# Shaping a nanobody against Fe2+ transport system protein A

A histidine, the only one in its chain, sits in a loop at the binding site on Fe2+ transport system protein A from Eubacteriales. The rest of the site combines a surface of strands with neighboring loops.

Target sequence: MMTLDKVRRGDMIKIVSIGSAGIKENALRMGINEGAVLTCAEVIPAGPVVLGKHRQEIAIGRNLARSINVELLARVGEARSVNSKLSGEPC

Starting nanobody (VHH) sequence: EVQLVESGGGLVQPGGSLRLSCTTSTSPSRTLAMGWYRQAPGKQRELVASIFSNGYELYADSMKGRFTISRDNARNTVFLEMNNLTTEDTAVYYCNALILIGRGRYENYWGQGTQVTVSS

Computed backbone of the complex, before any changes:
């Protein structure tokens, strides 16, 4: 489990849980709900995390992002995608 | 087995346009994202654009407004329309597909690359 402030550009993530009720309400007003599948569009250094779905982008402040738990579904664009199972696991 | 077949590269003059296409052999339900990366000599491979299964289109900042990614779901094909090309766009362009391979696992697949050369 990881928090939204730790995602990288091109990550596909699923919102798992959002901190307190007040934080959850704030996230909901921004269009962020539990179960949503989003793409990380950009992580601005010392700034917001930008998430995308369809034709919409949503900027999430770093403090709010720290309170949003996500599941990493996949990372796009990894070079030489060597499955760690193949490289690190005995046969 | 995932295969990516690229086409549409070539030589074009500055200010010109090209349309790249890439077709994957895998089913749309397993394809989480498709897109394009490029690598110029002596440089690292960089994102150009990706289109995700949730409909989001991701562009590198320098490509916004000049390049357009689109997808034909019926044919498992992604397209990159490149406009107002400059010599700085000269690179090998690689198709990328992010594929679900089971049990919450994924892999990135890459095409062989297609050369785009912008030269007067």
């Amino acid at each position: 489990m990881m928090t939204l402030d730790k995602v990288r550009r091109g990550d596909m993530i699923k919102i798992v849980s959002i901190g307190s009720a007040g934080i959850k309400e704030n996230a909901l007003r921004m269009g962020i709900n539990e179960g949503a599948v989003l793409t990380c569009a950009e992580v601005i250094p010392a700034g917001p995390v930008v998430l995308g779905k369809h034709r919409q982008e949503i900027a999430i402040g770093r403090n709010l992002a720290r309170s949003i738990n996500v599941e990493l579904l996949a990372r796009v664009g990894e070079a030489r995608s060597v499955n760690s199972k193949l490289s690190g696991e005995p046969c | 087995e995932v295969q990516l077949v690229e086409s549409g590269g070539g030589l074009v003059q500055p200010g010109g346009s090209l349309r790249l296409s890439c077709t994957t052999s895998t089913s749309p339900s397993r394809t989480l994202a498709m897109g394009w990366y490029r690598q110029a000599p002596g440089k690292q491979r960089e994102l150009v654009a990706s289109i995700f299964s949730n409909g989001y289109e991701l562009y590198a900042d320098s490509m916004k407004g000049r390049f357009t990614i689109s997808r034909d779901n019926a044919r498992n094909t992604v397209f990159l329309e490149m406009n107002n090309l400059t010599t700085e766009d000269t690179a090998v362009y690689y198709c990328n597909a992010l594929i679900l391979i089971g049990r919450g696992r994924y892999e990135n697949y890459w095409g062989q690359g297609t050369q785009v050369t912008v030269s007067s």

Every structure here is predicted, and every verdict on binding is calculated from those structures rather than measured. Residues are numbered sequentially along each chain, not by an antibody scheme. All changes are in the binder, and each variant is compared with the template, the best design up to that point.

## 1. R103D

What does R103D do, reversing the charge of a CDR3 arginine that has no steady contact with the target?

It is predicted to destabilize the complex, and the variant has no reliable binding pose. Lost contacts cannot explain this, though the charge may matter to the loop's shape or to longer-range attraction.

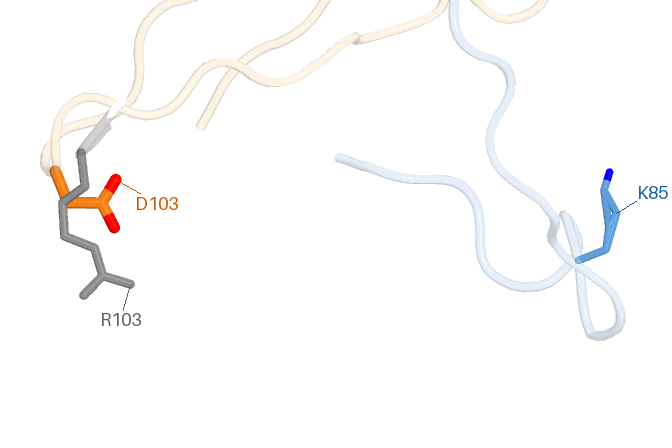
R103D near target Lys85, with the old side chain gray, the new one orange and target residues blue, as in all close-ups. These views use one predicted model apiece and draw its polar contacts as dashes; only those that persist from model to model count as bonds in the text.

## 2. S53K/N108G

How does S53K/N108G fare? In CDR2, Ser53 only grazes target Met12. In CDR3, Asn108 hydrogen-bonds to the backbone of target Arg75 and Gly77 and rests against Val76, Gly77 and Glu78.

The pair is computed to be highly unfavorable, with no convincing placement on the target. Glycine removes the bonding amide and lysine may crowd its surroundings, but their effects cannot be separated.

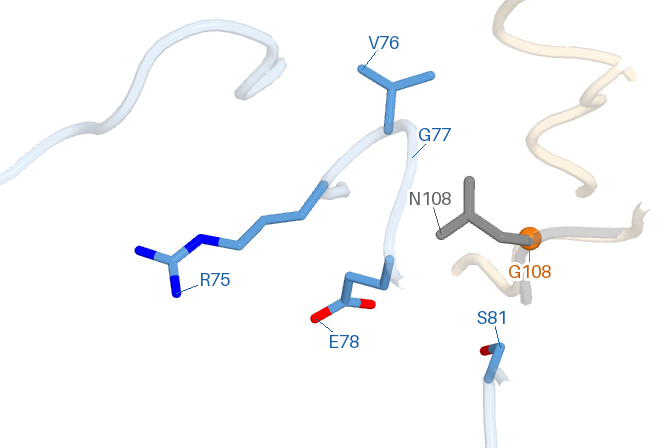
N108G laid onto the template's pose, beside target Arg75 through Glu78.

## 3. Y56T/L58F

What follows from Y56T/L58F in CDR2? Tyr56 lies against target Thr39, Ala41, Gly52, Lys53 and Glu57, hydrogen-bonding to the last. Leu58 touches target Arg9 and Ala41.

Severe damage is predicted, and the binder's position becomes uncertain. Threonine is probably too short to replace the tyrosine ring, while phenylalanine may fit the leucine's space poorly. Either could be responsible.

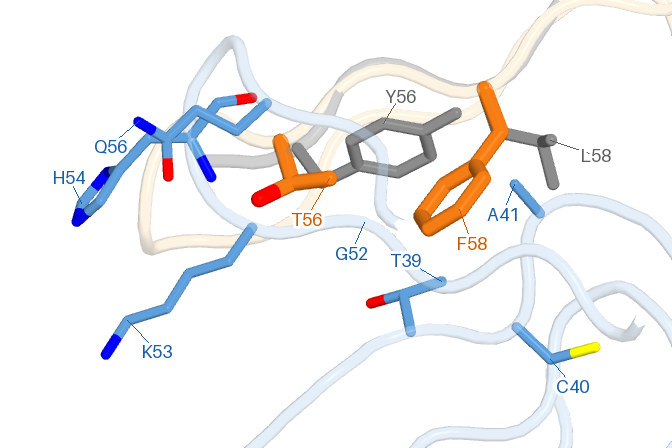
Y56T/L58F laid onto the template's pose, near target Thr39, Ala41, Gly52 and Lys53.

## 4. F52Y/L98F

What happens when F52Y/L98F enlarges two hydrophobic residues? Phe52 in CDR2 sits against target Gly10, Met12, Thr39 and Val76, and Leu98 in CDR3 meets target Ala74, Arg75 and Val76.

Together they are predicted to destabilize the complex greatly, leaving no dependable pose. Both positions border target Val76, so added bulk at one or both may prevent a close fit.

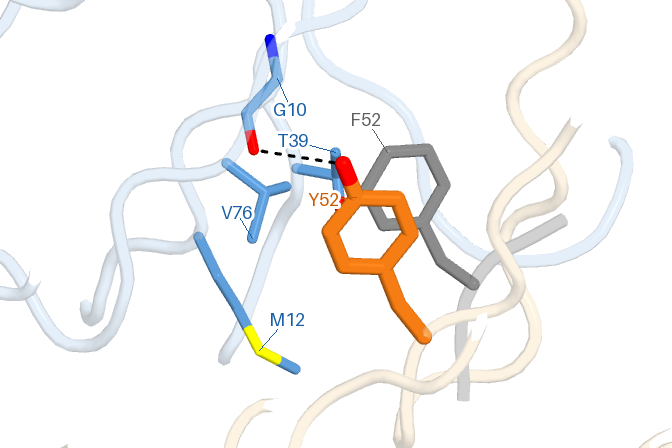
F52Y among target Gly10, Met12, Thr39 and Val76.

## 5. G104K

Does G104K matter, given that this CDR3 glycine makes no lasting contact with the target?

It is predicted to be tolerated, with essentially no difference, so the template stays. The lysine forms a salt bridge with target Glu71, and binder Leu32 now touches target Met12. An exposed salt bridge often yields little because water competes for both charges, which may apply here.

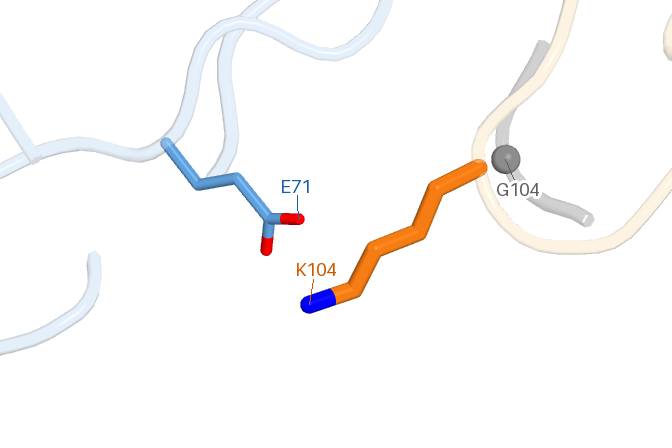
G104K beside target Glu71.

## 6. Y56I/R105K

What comes of Y56I/R105K? Tyr56 spans the target's strands from Thr39 to Glu57, while Arg105 in CDR3 just brushes target Lys85.

The combination is computed to be very unfavorable, and no trustworthy pose emerges. Isoleucine lacks both the flat ring and the hydroxyl of tyrosine. That makes it a likelier cause than the conservative lysine change, although neither is tested alone.

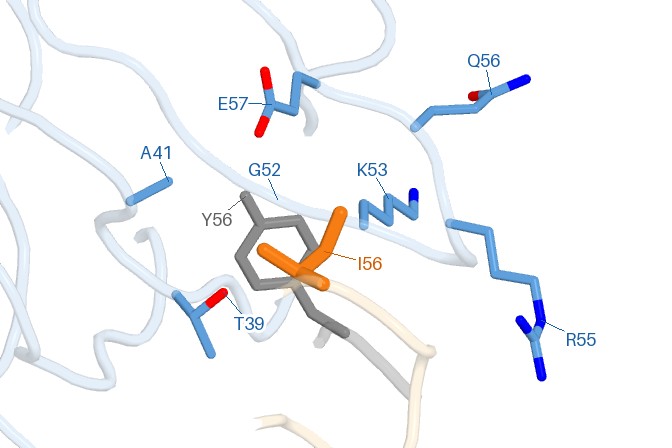
Y56I facing target Thr39, Ala41, Gly52, Lys53 and Glu57.

## 7. S53R/N54T

How does CDR2 respond to S53R/N54T? Ser53 hardly reaches target Met12. Asn54 hydrogen-bonds to target Thr39 and the backbone of Val37 and Gly52, leans on Lys53, and uses its own backbone to bond with target His54.

The pair is predicted to be damaging, and the pose cannot be assigned with confidence. Threonine probably cannot reproduce the amide's bonds, and the long arginine may contribute too.

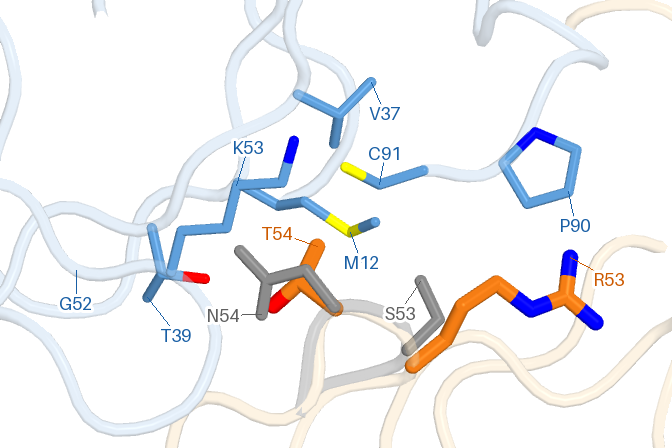
S53R/N54T near target Met12, Val37, Thr39, Gly52 and Lys53.

## 8. L98S

What is the effect of L98S, which puts a small polar residue where leucine presses on target Ala74, Arg75 and Val76?

The change is predicted to stabilize the complex strongly, and this variant becomes the template.

Serine only skims those residues, but the surrounding contacts shift. Binder Leu32 reaches target Ala74, binder Asn54 meets target Met12, and framework Tyr37 hydrogen-bonds to the backbone of target Gly77. Meanwhile, binder Asn108 lets go of target Val76 and Gly77. The leucine may have been a wedge that kept the surfaces from settling together.

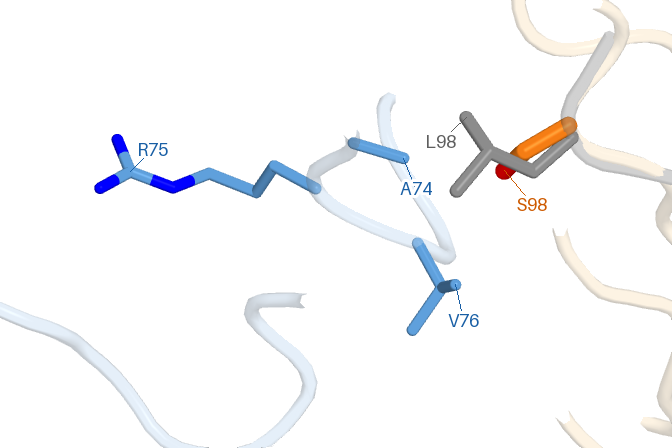
L98S beside target Ala74, Arg75 and Val76, with the old binder laid onto the new pose.

## 9. N54Q

What does N54Q do by lengthening the side chain by one carbon? Asn54 currently touches target Met12 and Lys53 and hydrogen-bonds with Val37, Thr39, Gly52 and His54.

The result is computed to be unfavorable. Glutamine keeps bonds to target Thr39 and His54, but loses those to the backbone of Val37, Gly52 and His54, along with the packing. Backbone partners have little freedom to move, so the amide probably needs asparagine's exact reach.

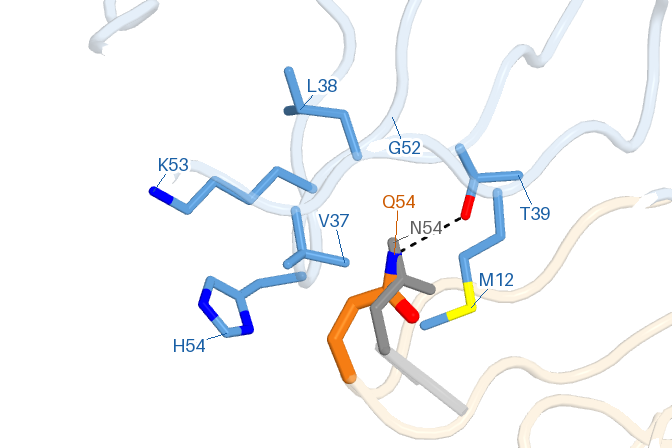
N54Q among target Met12, Val37, Thr39, Gly52, Lys53 and His54.

## 10. F52S

What about F52S, removing the ring that contacts target Gly10, Met12, Thr39 and Val76?

A large destabilization of the complex is predicted, with no credible pose. The ring bridges parts of the target that are distant in sequence, and serine would likely leave a gap over this largely nonpolar patch.

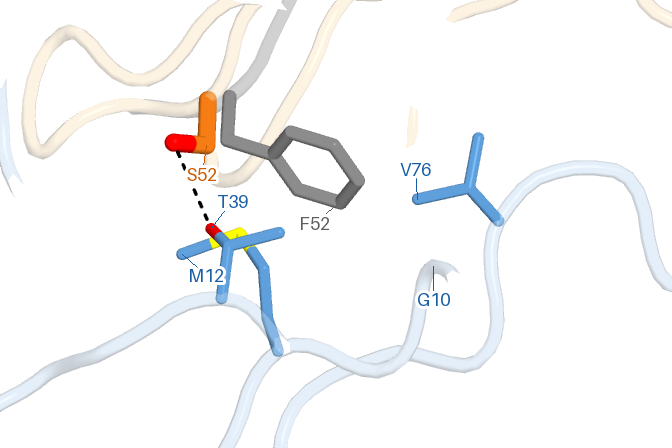
F52S facing target Gly10, Met12, Thr39 and Val76.

## 11. Y59W/S98P

Where does Y59W/S98P lead? Tyr59 in CDR2 hydrogen-bonds through its backbone to target Arg9, and Ser98 lightly touches target Ala74, Arg75 and Val76.

The pair is predicted to be advantageous. Both changes enter the template.

Trp59 keeps the same backbone bond, while Pro98 nestles against target Ala74 and Val76. Proline may restore nonpolar contact without leucine's bulk, and may also stiffen the base of CDR3. Still, the gain cannot be assigned to either change alone.

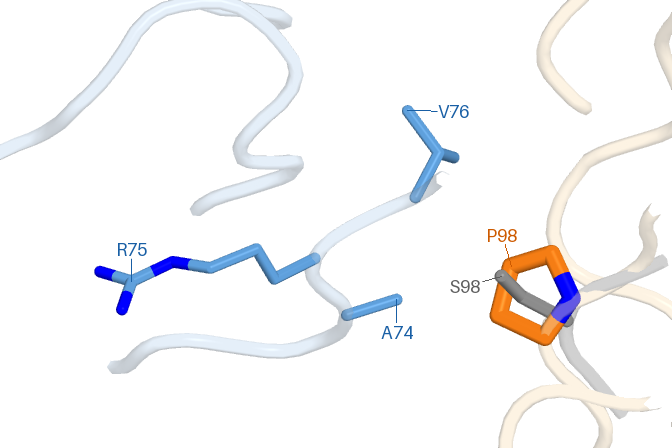
S98P next to target Ala74, Arg75 and Val76.

## 12. L58F

How does L58F behave alone, placing a ring where leucine meets target Arg9 and Ala41?

It is computed to be highly unfavorable, and the binder finds no well-defined position. Phenylalanine preserves hydrophobicity, so its larger, rigid shape is the likely problem. This change might have been enough to account for variant 3, although the template differed.

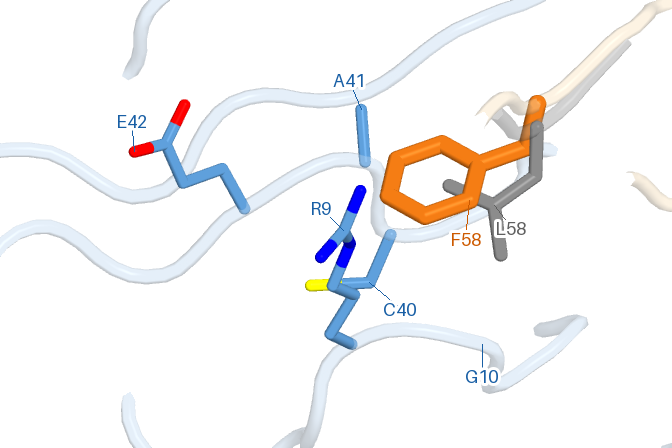
L58F laid onto the template's pose, near target Arg9, Gly10 and Ala41.

## 13. S53A/N108I

What happens when S53A/N108I makes two polar residues nonpolar? Ser53 is at the fringe of target Met12. Asn108 now hydrogen-bonds to the backbone of target Arg75 and both bonds with and rests on Glu78.

The pair is predicted to be severely damaging, without a reliable pose. Isoleucine's side chain cannot hydrogen-bond, which is a plausible cause, though the serine hydroxyl could also help shape CDR2.

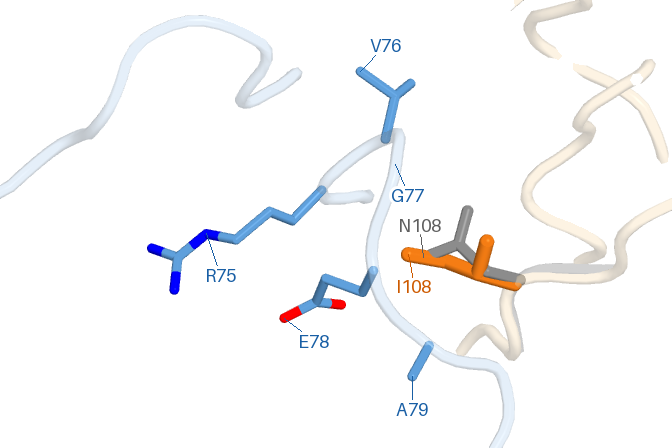
N108I laid onto the template's pose, along target Arg75 through Ala79.

## 14. N54D/N108D

What does N54D/N108D do, turning two amides into acids of similar shape? Asn54 bonds with target Val37, Thr39, Gly52 and His54, and Asn108 with target Arg75 and Glu78.

They are predicted to destabilize the complex sharply, and the pose is left in doubt. A charged aspartate side chain cannot donate hydrogen bonds to backbone carbonyls, and at position 108 it would face the like charge of target Glu78. Either change could explain the loss.

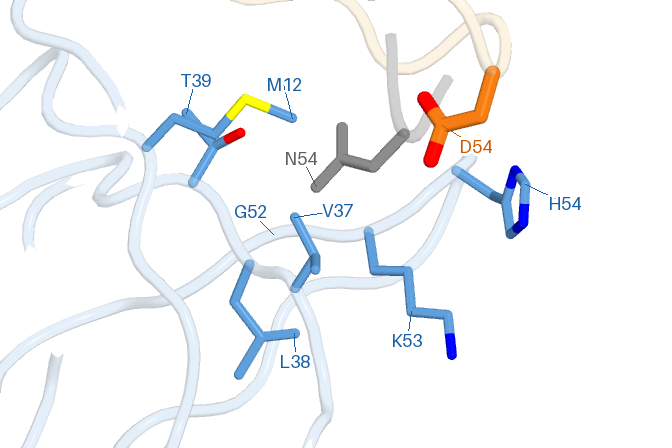
N54D laid onto the template's pose, near target Val37, Thr39, Gly52 and His54.

## 15. L58R

What follows when L58R brings a long, charged side chain to the leucine's place against target Arg9 and Ala41?

The outcome is computed to be very unfavorable, with no convincing pose. Repulsion from target Arg9 is possible, but uncharged phenylalanine also fares badly, so poor fit may be the shared cause.

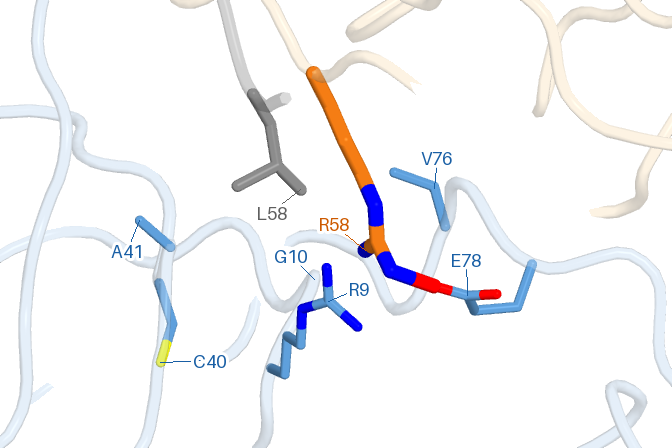
L58R near target Arg9, Gly10, Cys40 and Ala41.

## 16. N54T

How does N54T fare by itself, replacing the amide that bonds to target Thr39 and the backbone of Val37 and Gly52?

Threonine is predicted to be damaging. It touches target Val37 and keeps the backbone-mediated bonds with His54, but the bonds to Val37, Thr39 and Gly52 disappear, as does the packing on Met12 and Lys53. As with glutamine, being polar seems insufficient without the matching geometry.

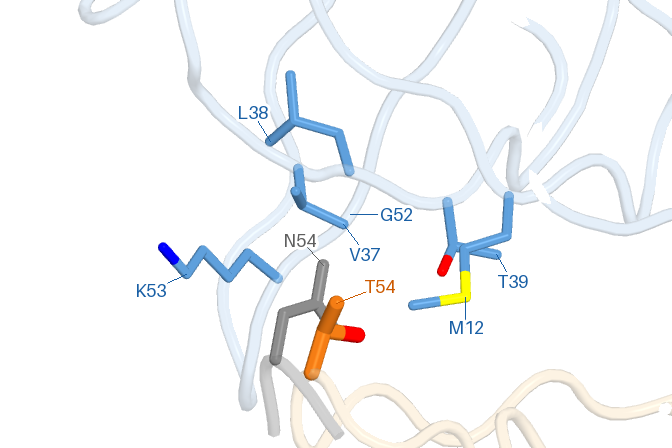
N54T among target Met12, Val37, Thr39, Gly52 and Lys53.

## 17. F52V/N108D

What results from F52V/N108D? Phe52 covers target Gly10, Met12, Thr39 and Val76, while Asn108 bonds with target Arg75 and Glu78.

The pair is predicted to destabilize the complex greatly, and no dependable placement is found. Valine is nonpolar but probably too small to span the patch, and aspartate again sets a negative charge near target Glu78. Their shares are unknown.

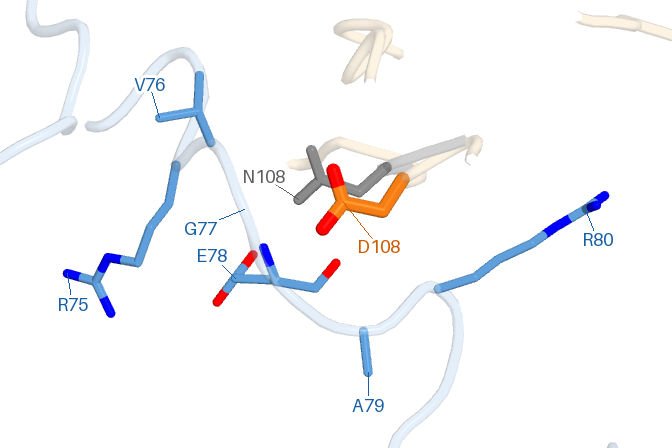
N108D laid onto the template's pose, along target Arg75 through Arg80.

## 18. G55Y

What does G55Y do, adding a ring to a CDR2 glycine that only just meets target His54?

It is computed to be unfavorable. The tyrosine does lie against target His54, but neighboring binder Asn54 loses its hydrogen bond to target Thr39. Glycine may permit a turn that aims the asparagine well, and the added contact apparently does not compensate.

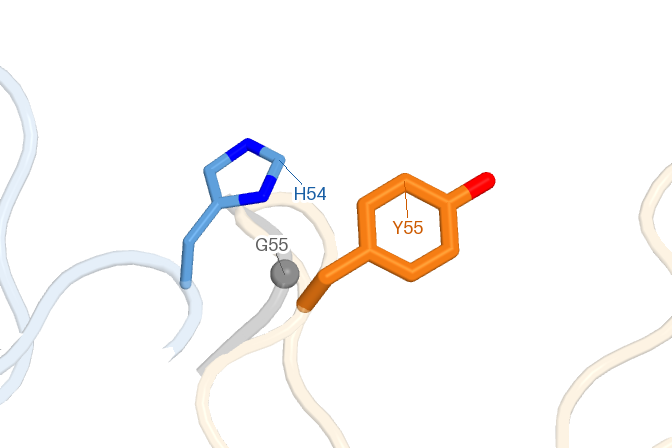
G55Y beside target His54.

## 19. L58I

Does L58I make a difference, moving only the branch point of the side chain that contacts target Arg9 and Ala41?

It is predicted to be highly damaging. Isoleucine still meets target Arg9 but touches Thr39 in place of Ala41. This modest shift does not fully explain so large an effect, though it suggests that leucine's shape matters beyond its size and hydrophobicity.

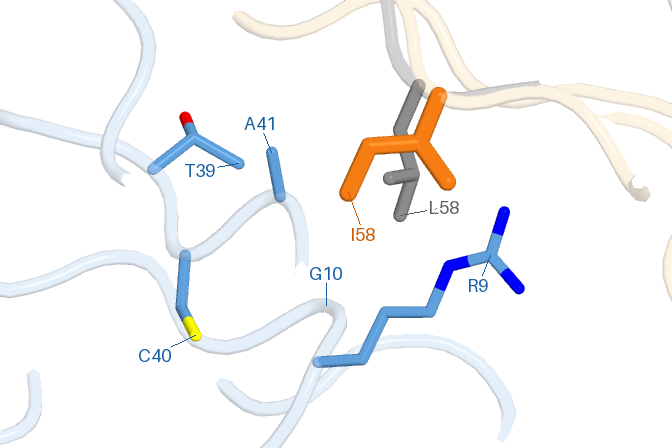
L58I near target Arg9, Thr39 and Ala41.

## What does this target want from a binder?

The best design is variant 11, which differs from the start by Y59W/L98P and is predicted to stabilize the complex far more, with a confidently modelled interface.

Final sequence: EVQLVESGGGLVQPGGSLRLSCTTSTSPSRTLAMGWYRQAPGKQRELVASIFSNGYELWADSMKGRFTISRDNARNTVFLEMNNLTTEDTAVYYCNAPILIGRGRYENYWGQGTQVTVSS

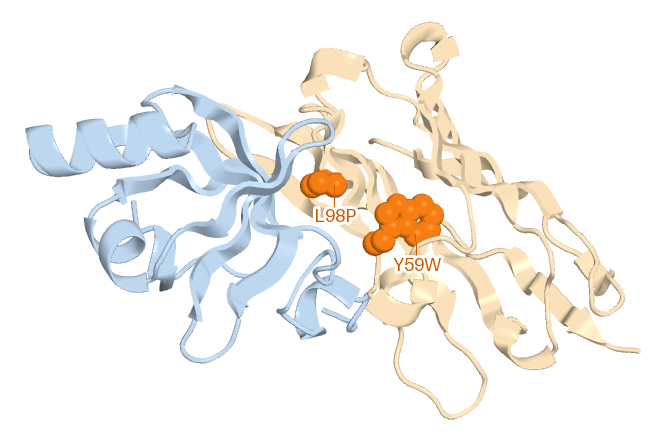
The final complex, with the target pale blue, the binder pale orange and side chains that differ from the start as orange spheres.

On the target's strands, the predictions favor keeping CDR2's contact residues. Binder Phe52 supplies a ring over target Met12 and Val76, Asn54 a short, neutral amide for target Val37, Thr39 and Gly52, and Leu58 a closely fitted shape at target Arg9 and Ala41. Flexible Gly55 appears to support Asn54. Tyr56 offers a ring and a hydrogen bond to target Glu57, though it is only ever changed alongside another residue.

Along target Ala74 to Glu78, the predictions favor a compact residue at binder position 98, with serine giving the clearest gain and proline present in the best design. Asn108, also changed only in pairs, seems best left as a neutral hydrogen-bond donor. Binder Tyr37, Asn96, Tyr106 and Trp110 bond to the backbone of this stretch, and Asp61 forms a salt bridge with target Arg9, but none of these is varied.

The predictions argue against bulk at binder positions 55, 58 and 98, shrinking the rings at 52 and 56, and acids at 103 or in place of the interface asparagines. Even close substitutes for Asn54 and Leu58 are computed to be unfavorable, and an extra contact counts for little if it is peripheral or disturbs an existing bond.